Mutating a nanobody against a DUF2505 protein

The target was a DUF2505 domain-containing protein from Nocardioidaceae, with this sequence: MSRRIKHELTYDAPLAAVAAMLGDPAFREEVCERQHVLRQTVSVTPAGAGKEVVVDQVQAATGIPSFAKKFVGDEINIVQKEIWTDAERGDIYVTIPGKPGDMKGTVRLEESGGRTTETVSLEIKVGIPLVGGKIEGLIGDLLLKALQRENEVGRDYLSR

Its binding site combined exposed loops with neighbouring helices, presenting a hydrophobic patch bordered by lysines.

The binder was a nanobody that began as: QVQLQESGGGLVQAGGSLRLSCAASGNTFSIPAMGWYRQAPGKERELVAGILDKELPDYADSVKGRFTISRDNAKNTVYLQMNSLKPEDTAVYYCAVARPRSDSGRGFELYWGQGTQVTVSS

Here is the predicted structure of the unmutated complex.
């Protein structure tokens, strides 16, 4: 019915440093730049004891499967919203405005031995009969690659 | 509002081939996905193959490598080439199309054909 993924991003840094990085708009912008987006808007806003992160990006469809180009044209708008209740726990929502399907889940930071693991768990649901499962699988593969690139950017960020 | 006309079923010996066709008529604007389900006696209806536009096919594991789905968008027709048929492929095969729901702007509706019998003798 839906596809679930779970991916761990690892950092050789304490939890407080990783949480600060995730709340730094410059880091979020650098992740987008590494993914060659056409344009982006990043906001980080205090929300109670935590924060709200919104990454609104537009990517060219050149690296996207042909089926996506037919539905979104030459550009695809991806909006990722994160609602963190504290420094360690958040909810993630990813949408493509005006299109069927959504991704939602959680993010959690855990520290052990001066190192921090960020665990991202997402459920991918595409409500297109006949082909939804295939599309969910393709999206999951793309998301895993994007998370791997984010981990690389974050390790570099934290080493400076 | 979409009418589906299936053809190509029949009786065939194991190892043989059949080609199913399904033509959509009526209100055929914007049919993003077409495909085939089957239902064997005493079993649940199951997805066999689906195709998004004419570029993204998907298959049940049990038919991969033996069945090929394709479509002709000009004719609004989907095809299922079934090769190396086995007795377990015996079922009623149903054409299906998926369309966006007009009333919500989200979600899809399935439209079904009447089914065509495929019987594979051993």
């Amino acid at each position: 019915m839906s596809r679930r993924i779970k991916h761990e991003l690892t950092y050789d840094a304490p939890l407080a440093a990783v949480a600060a990085m995730l709340g730094d708009p410059a880091f979020r912008e650098e992740v987008c730049e590494r993914q060659h987006v056409l344009r982006q808007t990043v906001s980080v806003t205090p929300a109670g004891a935590g924060k709200e992160v919104v990454v609104d990006q537009v990517q060219a469809a050149t690296g996207i499967p042909s089926f996506a180009k037919k539905f979104v044209g030459d550009e695809i708008n991806i909006v990722q919203k994160e609602i963190w209740t504290d420094a360690e726990r958040g909810d993630i929502y990813v949408t493509i405005p005006g299109k069927p399907g959504d991704m939602k889940g959680t993010v959690r930071l855990e520290e052990s031995g001066g190192r921090t693991t960020e665990t991202v768990s997402l459920e991918i649901k595409v409500g297109i009969p006949l082909v939804g499962g295939k599309i969910e699988g393709l999206i999951g593969d793309l998301l895993l690659k994007a998370l791997q690139r984010e981990n690389e950017v974050g390790r570099d960020y934290l080493s400076r | 509002q979409v009418q589906l006309q299936e053809s190509g079923g029949g009786l065939v010996q194991a190892g043989g081939s059949l080609r199913l066709s399904c033509a959509a008529s009526g209100n055929t604007f914007s049919i993003p996905a077409m495909g085939w389900y089957r239902q064997a006696p005493g079993k649940e209806r199951e997805l066999v193959a689906g195709i998004l536009d004419k570029e993204l096919p998907d298959y049940a594991d049990s038919v991969k490598g033996r069945f090929t789905i394709s479509r002709d968008n000009a004719k609004n027709t989907v095809y299922l080439q079934m090769n190396s048929l086995k007795p377990e492929d015996t079922a009623v095969y149903y054409c299906a199309v998926a369309r966006p729901r007009s009333d919500s702007g989200r979600g899809f509706e399935l439209y079904w054909g009447q089914g065509t019998q495929v019987t594979v003798s051993s």

Each chain is numbered sequentially, without an antibody numbering scheme. All structures and binding outcomes here were computed, and none was measured.

In the starting model, the nanobody surrounded the target's Leu130 with Ala33, Tyr37, Leu47 and Leu110, while Ala98, Phe108 and Leu110 of CDR3 met the target's Pro129. From CDR2, Leu52 and Leu56 lay against the target's helices, and Asp53 formed a salt bridge with its Lys70. This design was the first running best.

1. A33N and L56I together were predicted to impair binding. Ala33 had rested on the target's Leu130, and Leu56 on its Phe67, Lys134 and Leu138. The variant could not be placed reliably, so its contacts were unknown. A polar amide beside leucine or a reshaped side chain against the helices could have been responsible, but neither mutation was tested alone. Both were dropped.

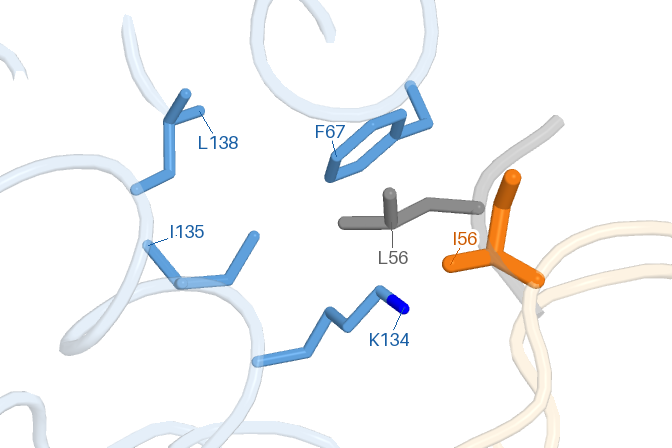
L56I near the target's Phe67, Lys134, Ile135 and Leu138, with the old side chain gray, the new one orange and target residues blue. The close-ups each come from a single predicted structure, whose polar contacts are dashed; a bond that most other predictions lack is treated as absent in the text.

2. D53E left predicted affinity about the same. The longer glutamate still lay against the target's Lys70 but no longer formed the aspartate's salt bridge, suggesting that this charge pair contributed little. The running best kept Asp53.

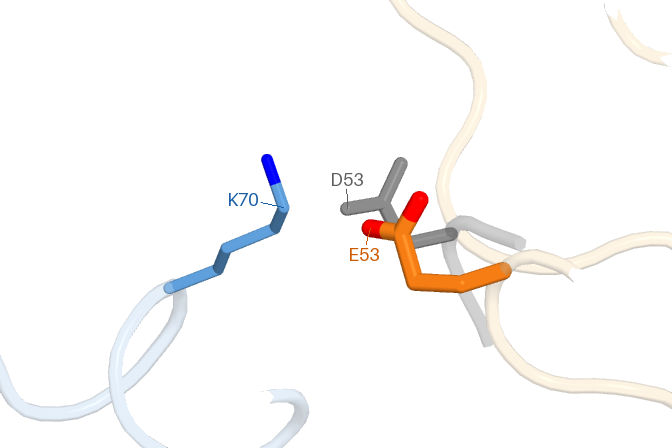
D53E beside the target's Lys70.

3. With G35F, computed binding went down sharply. Gly35 in CDR1 had only grazed the target's Leu130, and no dependable complex emerged with phenylalanine. A faint contact can look like room to grow, but glycine's lack of a side chain may have been what let Leu130 sit there. Gly35 stayed.

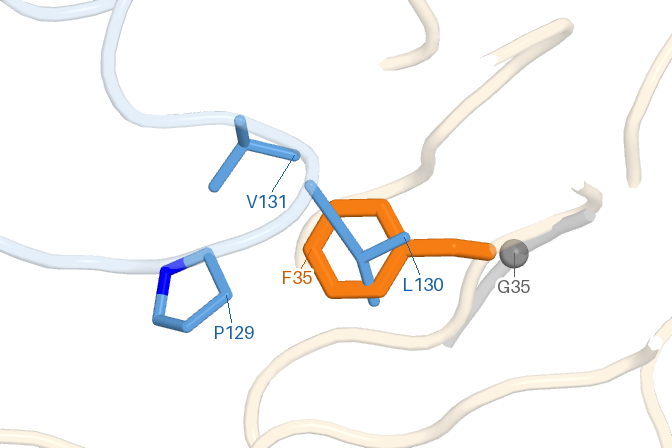
G35F laid onto the earlier design's pose, with the target's Pro129, Leu130 and Val131.

4. L52I made no appreciable difference in silico. Isoleucine touched the same target residues as leucine, namely Phe67, Phe71 and Val131. This hydrophobic patch apparently accepted either branching pattern, and Leu52 was retained.

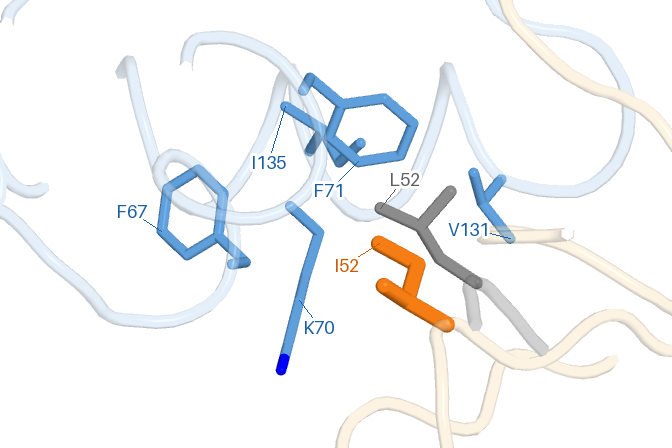
L52I among the target's Phe67, Phe71 and Val131.

5. The pair G35D and A98H was computed to be strongly unfavorable. The original small residues had sat by the target's Leu130 and Pro129, respectively, and the variant had no trustworthy pose. Burying a charge beside leucine is usually costly, and a histidine ring could have crowded the proline. Either or both might explain the result, and neither was kept.

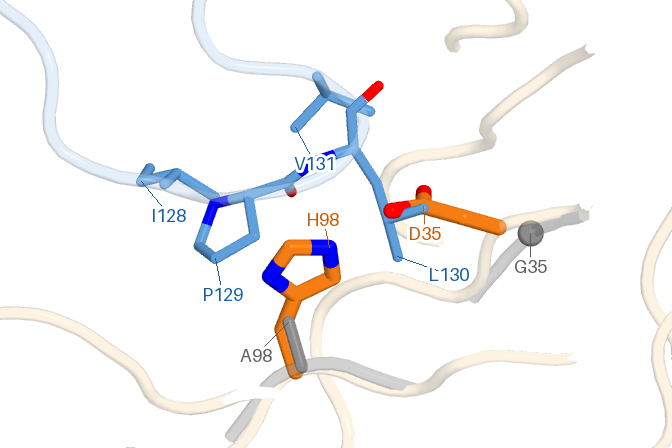
G35D and A98H superimposed on the earlier design's pose, with the target's Ile128, Pro129, Leu130 and Val131.

6. A33T was predicted to improve binding. Alanine had contacted only the target's Leu130. Threonine kept that contact, reached Val131 and hydrogen-bonded to the backbone of Pro129. Its methyl and hydroxyl groups plausibly suited a loop with greasy side chains and an accessible polar backbone. Elsewhere, the binder's Arg106 gained a salt bridge with the target's Asp102, settled against its Lys99 and hydrogen-bonded to that lysine's backbone. This variant became the running best.

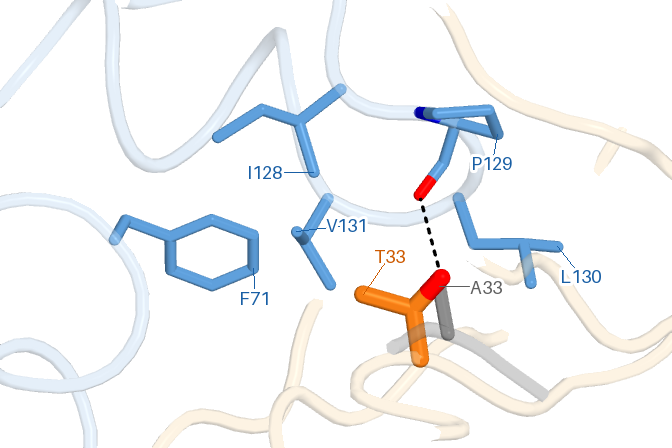
A33T with the target's Pro129, Leu130 and Val131.

7. Predicted affinity fell steeply with G35S and A96S. Both original residues had been in marginal contact with the target's Leu130, and modelling gave no convincing arrangement for the serines. Even small hydroxyl-bearing side chains may have made the space around that leucine too tight or too polar. Their separate effects were unknown, and both were discarded.

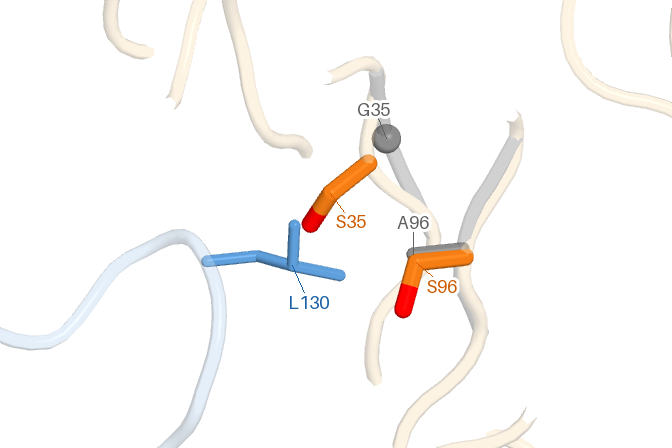
G35S and A96S laid onto the earlier design's pose near the target's Leu130.

8. L110Y underperformed the running best in silico. Leu110 by now only brushed the target's Pro129, whereas tyrosine leaned on it more fully. The binder's Asp58 also gained contact with the target's Val131, but Arg106 lost its salt bridge to the target's Asp102. That loss may have contributed, although the contacts did not fully explain the outcome. Leu110 remained.

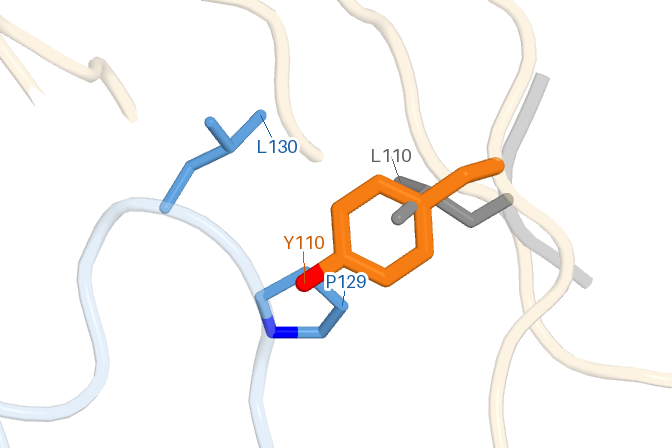
L110Y beside the target's Pro129 and Leu130.

9. Combining L52I with D58E was predicted to impair binding severely. Leu52 had covered the hydrophobic patch, while Asp58 had lain against the target's Lys134 and hydrogen-bonded to its backbone. No reliable pose was found for the variant. Because L52I alone had been neutral, albeit before A33T, suspicion fell on D58E, whose extra methylene could have displaced the hydrogen-bonding group. Neither was carried forward.

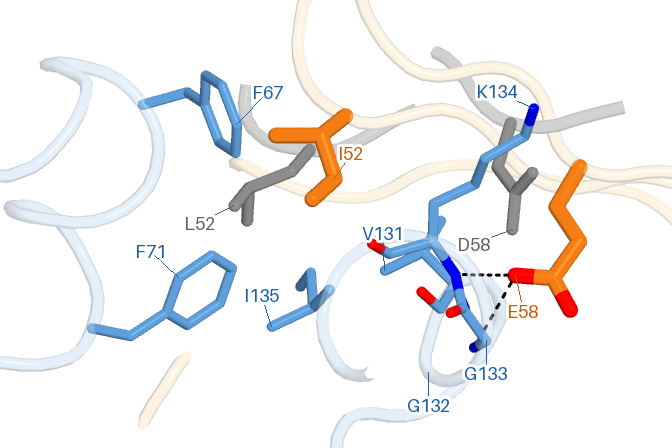
L52I and D58E with the target's Phe67, Phe71, Val131 and Lys134.

10. A98F sent computed binding far down. Ala98 had sat directly against the target's Pro129, and the phenylalanine variant could not be positioned with confidence. A site that fitted a methyl group probably lacked room for a ring, a reading also consistent with the earlier variant containing A98H. Alanine was kept.

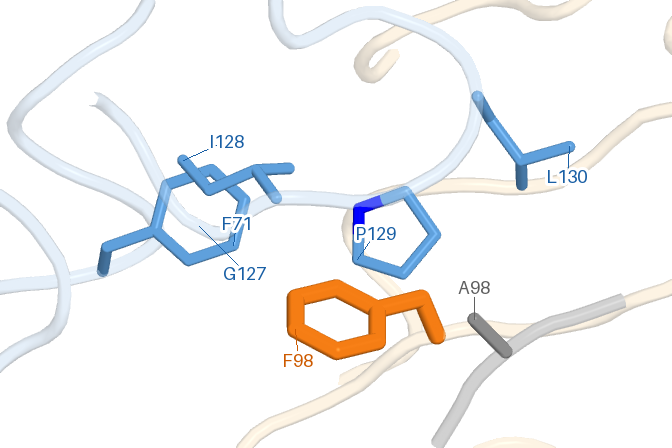
A98F near the target's Phe71, Ile128, Pro129 and Leu130.

11. G50K was computed to be highly unfavorable. Gly50 in CDR2 had lightly touched the target's Leu130 and Val131. With no credible complex to inspect, the likely explanation was that lysine forced both bulk and charge into a close, nonpolar part of the interface. The running best was unchanged.

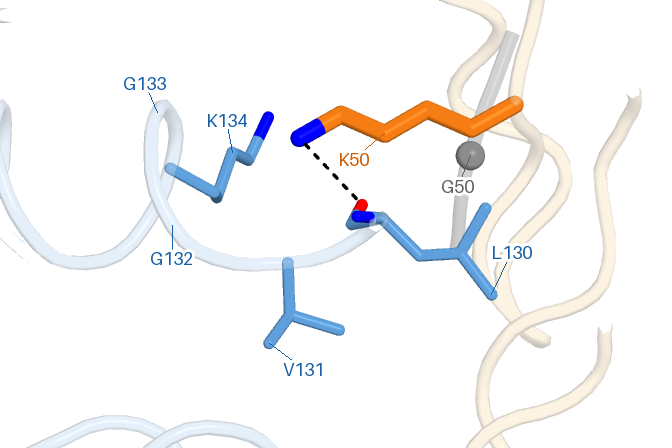
G50K alongside the target's Leu130, Val131 and Lys134.

12. With G35A, predicted affinity fell greatly. Glycine's glancing contact with the target's Leu130 gave way to an uncertain pose, although only a methyl group had been added. Every variant replacing Gly35 had fared similarly, whether the new residue was aromatic, acidic, polar or small. This pointed to a need for the space or backbone freedom of glycine, which was retained.

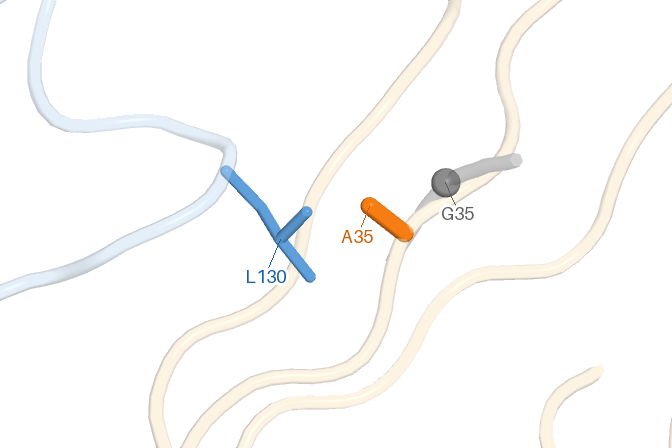
G35A next to the target's Leu130.

13. F108T was predicted to impair binding. The phenylalanine had spanned the target's Phe71, Pro100, Ile128 and Pro129, of which threonine reached only Pro129. The binder's Arg106 also lost its links to the target's Lys99 and Asp102. New contacts, from the binder's Ala96 to the target's Leu130 and from the binder's own Pro100 to the target's Phe71, apparently did not compensate. Phe108 stayed.

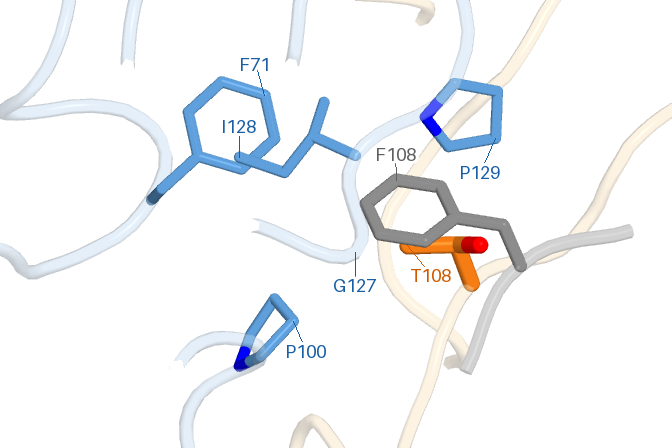
F108T with the target's Phe71, Pro100, Ile128 and Pro129.

14. P32L and G105L together outperformed the running best in silico. Leu32 preserved proline's contact with the target's Phe71. Gly105 had merely skimmed the target's Gly98, Lys99 and Pro100, whereas Leu105 nestled against its Phe71 and Pro100. Added hydrophobic burial was a plausible cause, though neither mutation could be credited alone. The gain came even though the binder's Arg106 lost its packing against the target's Lys99 and its salt bridge to Asp102. Both mutations were carried forward.

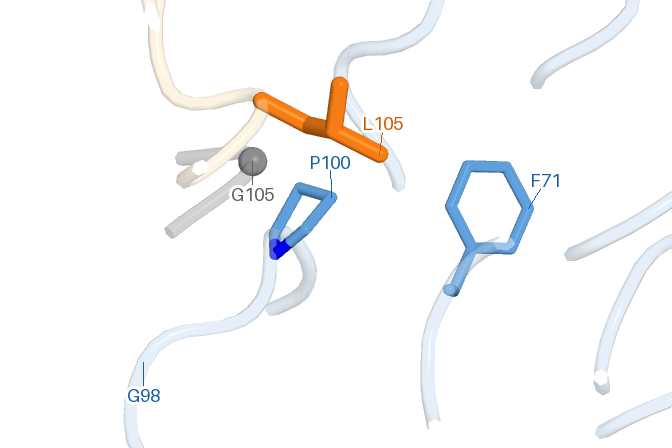
G105L near the target's Phe71, Gly98 and Pro100.

15. Computed binding held roughly steady with D53G. The salt bridge to the target's Lys70 disappeared, and glycine made no persistent contact in its place. As with D53E, the pairing seemed dispensable, perhaps because water competes well for such charges. The running best still kept Asp53.

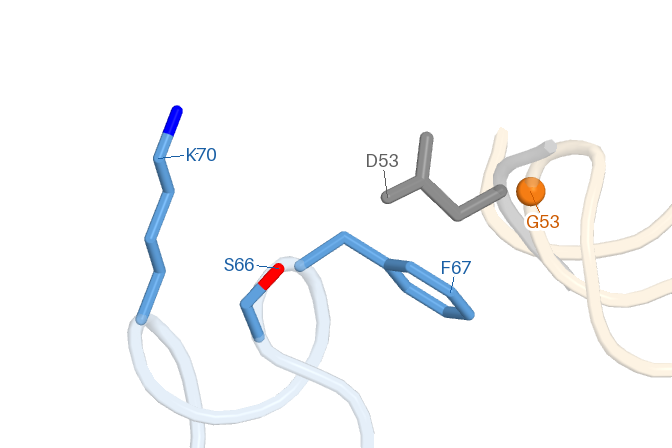
D53G with the target's Ser66, Phe67 and Lys70.

16. F108S underperformed by a wide margin in silico. Phe108 had been resting on the target's Ile128 and Pro129, and the serine variant yielded no dependable binding geometry. Taken with F108T, this suggested that small polar residues could not replace a broad hydrophobic surface here. The mutation was dropped.

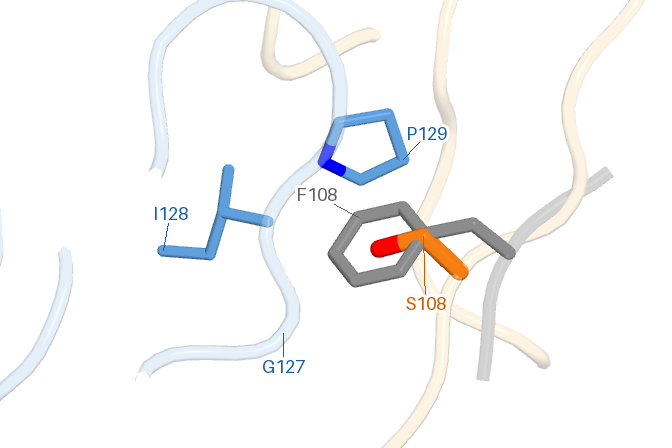
F108S beside the target's Gly127, Ile128 and Pro129.

17. Predicted affinity rose with P57T. Proline and threonine alike made only slight contact with the target's Lys134, so direct interactions did not explain the gain. However, the binder's Leu56 now reached the target's Val131, and Arg106 recovered its salt bridge with the target's Asp102. Removing proline's backbone constraint may have let CDR2 settle differently. This variant became the running best.

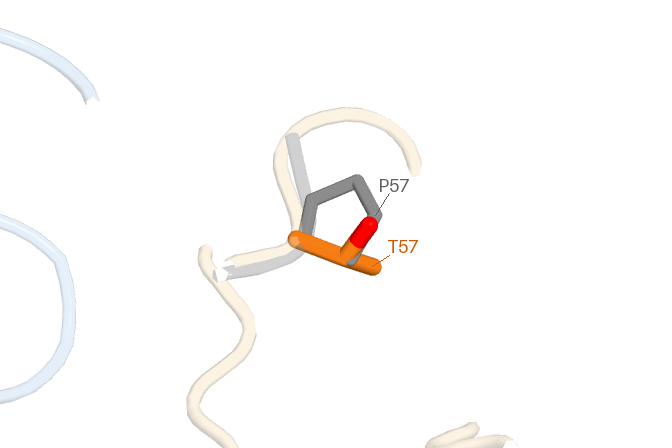
P57T, with no target residue close enough to be drawn.

18. L110I was computed to be essentially neutral. Isoleucine pressed against the target's Pro129, which leucine had scarcely reached. As with tyrosine at this position, fuller contact brought no predicted benefit, and Leu110 was kept.

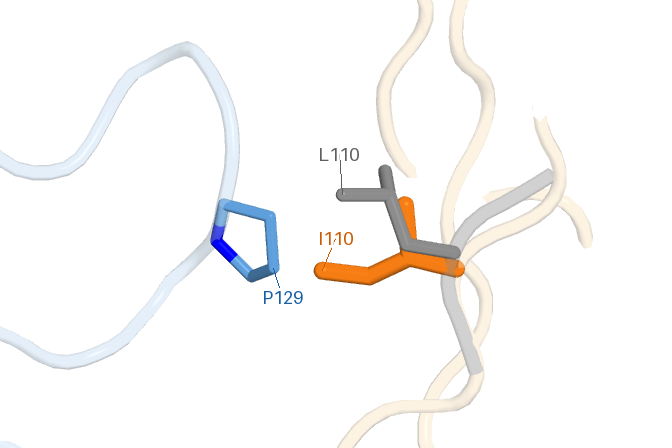
L110I next to the target's Pro129.

The best design overall was variant 17, carrying P32L, A33T, P57T and G105L. Its predicted binding was far better than that of the starting nanobody, although its interface was modelled with only moderate confidence.

Its sequence was: QVQLQESGGGLVQAGGSLRLSCAASGNTFSILTMGWYRQAPGKERELVAGILDKELTDYADSVKGRFTISRDNAKNTVYLQMNSLKPEDTAVYYCAVARPRSDSLRGFELYWGQGTQVTVSS

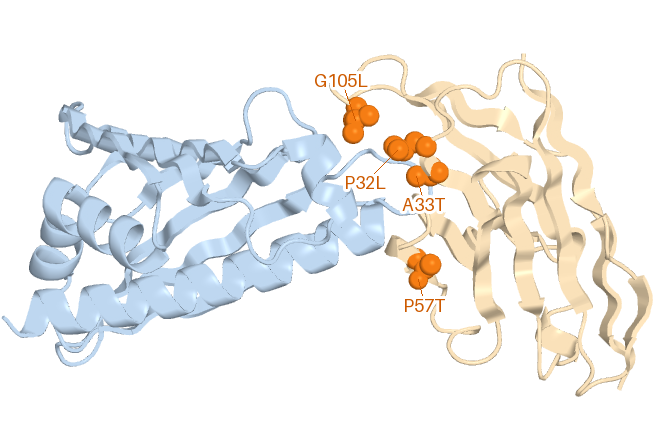
The whole final complex, with the target pale blue, the binder pale orange and side chains that differ from the start as orange spheres.

Against this target, the predictions favored a close, mostly nonpolar cradle for the loop from Ile128 to Val131. The binder's framework residues Tyr37 and Leu47 held the target's Leu130, while Thr33 combined packing with a hydrogen bond to the loop's backbone. Around the target's Pro129, they favored a small residue at binder position 98 and a large hydrophobic one, phenylalanine, at 108.

Beside that loop, the preferred design covered the target's Phe67 and Phe71 with leucines at binder positions 32, 52, 56 and 105, and had threonine in place of proline at 57. Polar contacts completed the modelled interface, joining the binder's Glu55 to the target's Ser66 and Phe67 backbone, the binder's Asp58 to the target's Lys134 backbone, and the binder's Arg106 to the target's Lys99 backbone and Asp102. Aspartate appeared the safer choice at 58, whereas the salt bridge from position 53 seemed optional and extra contact from 110 offered no advantage. Above all, the predictions favored leaving room for the target's loop, which meant keeping glycine at binder position 35 and avoiding a long charged side chain at 50 or a ring at 98, while not trading Phe108 for a small polar residue.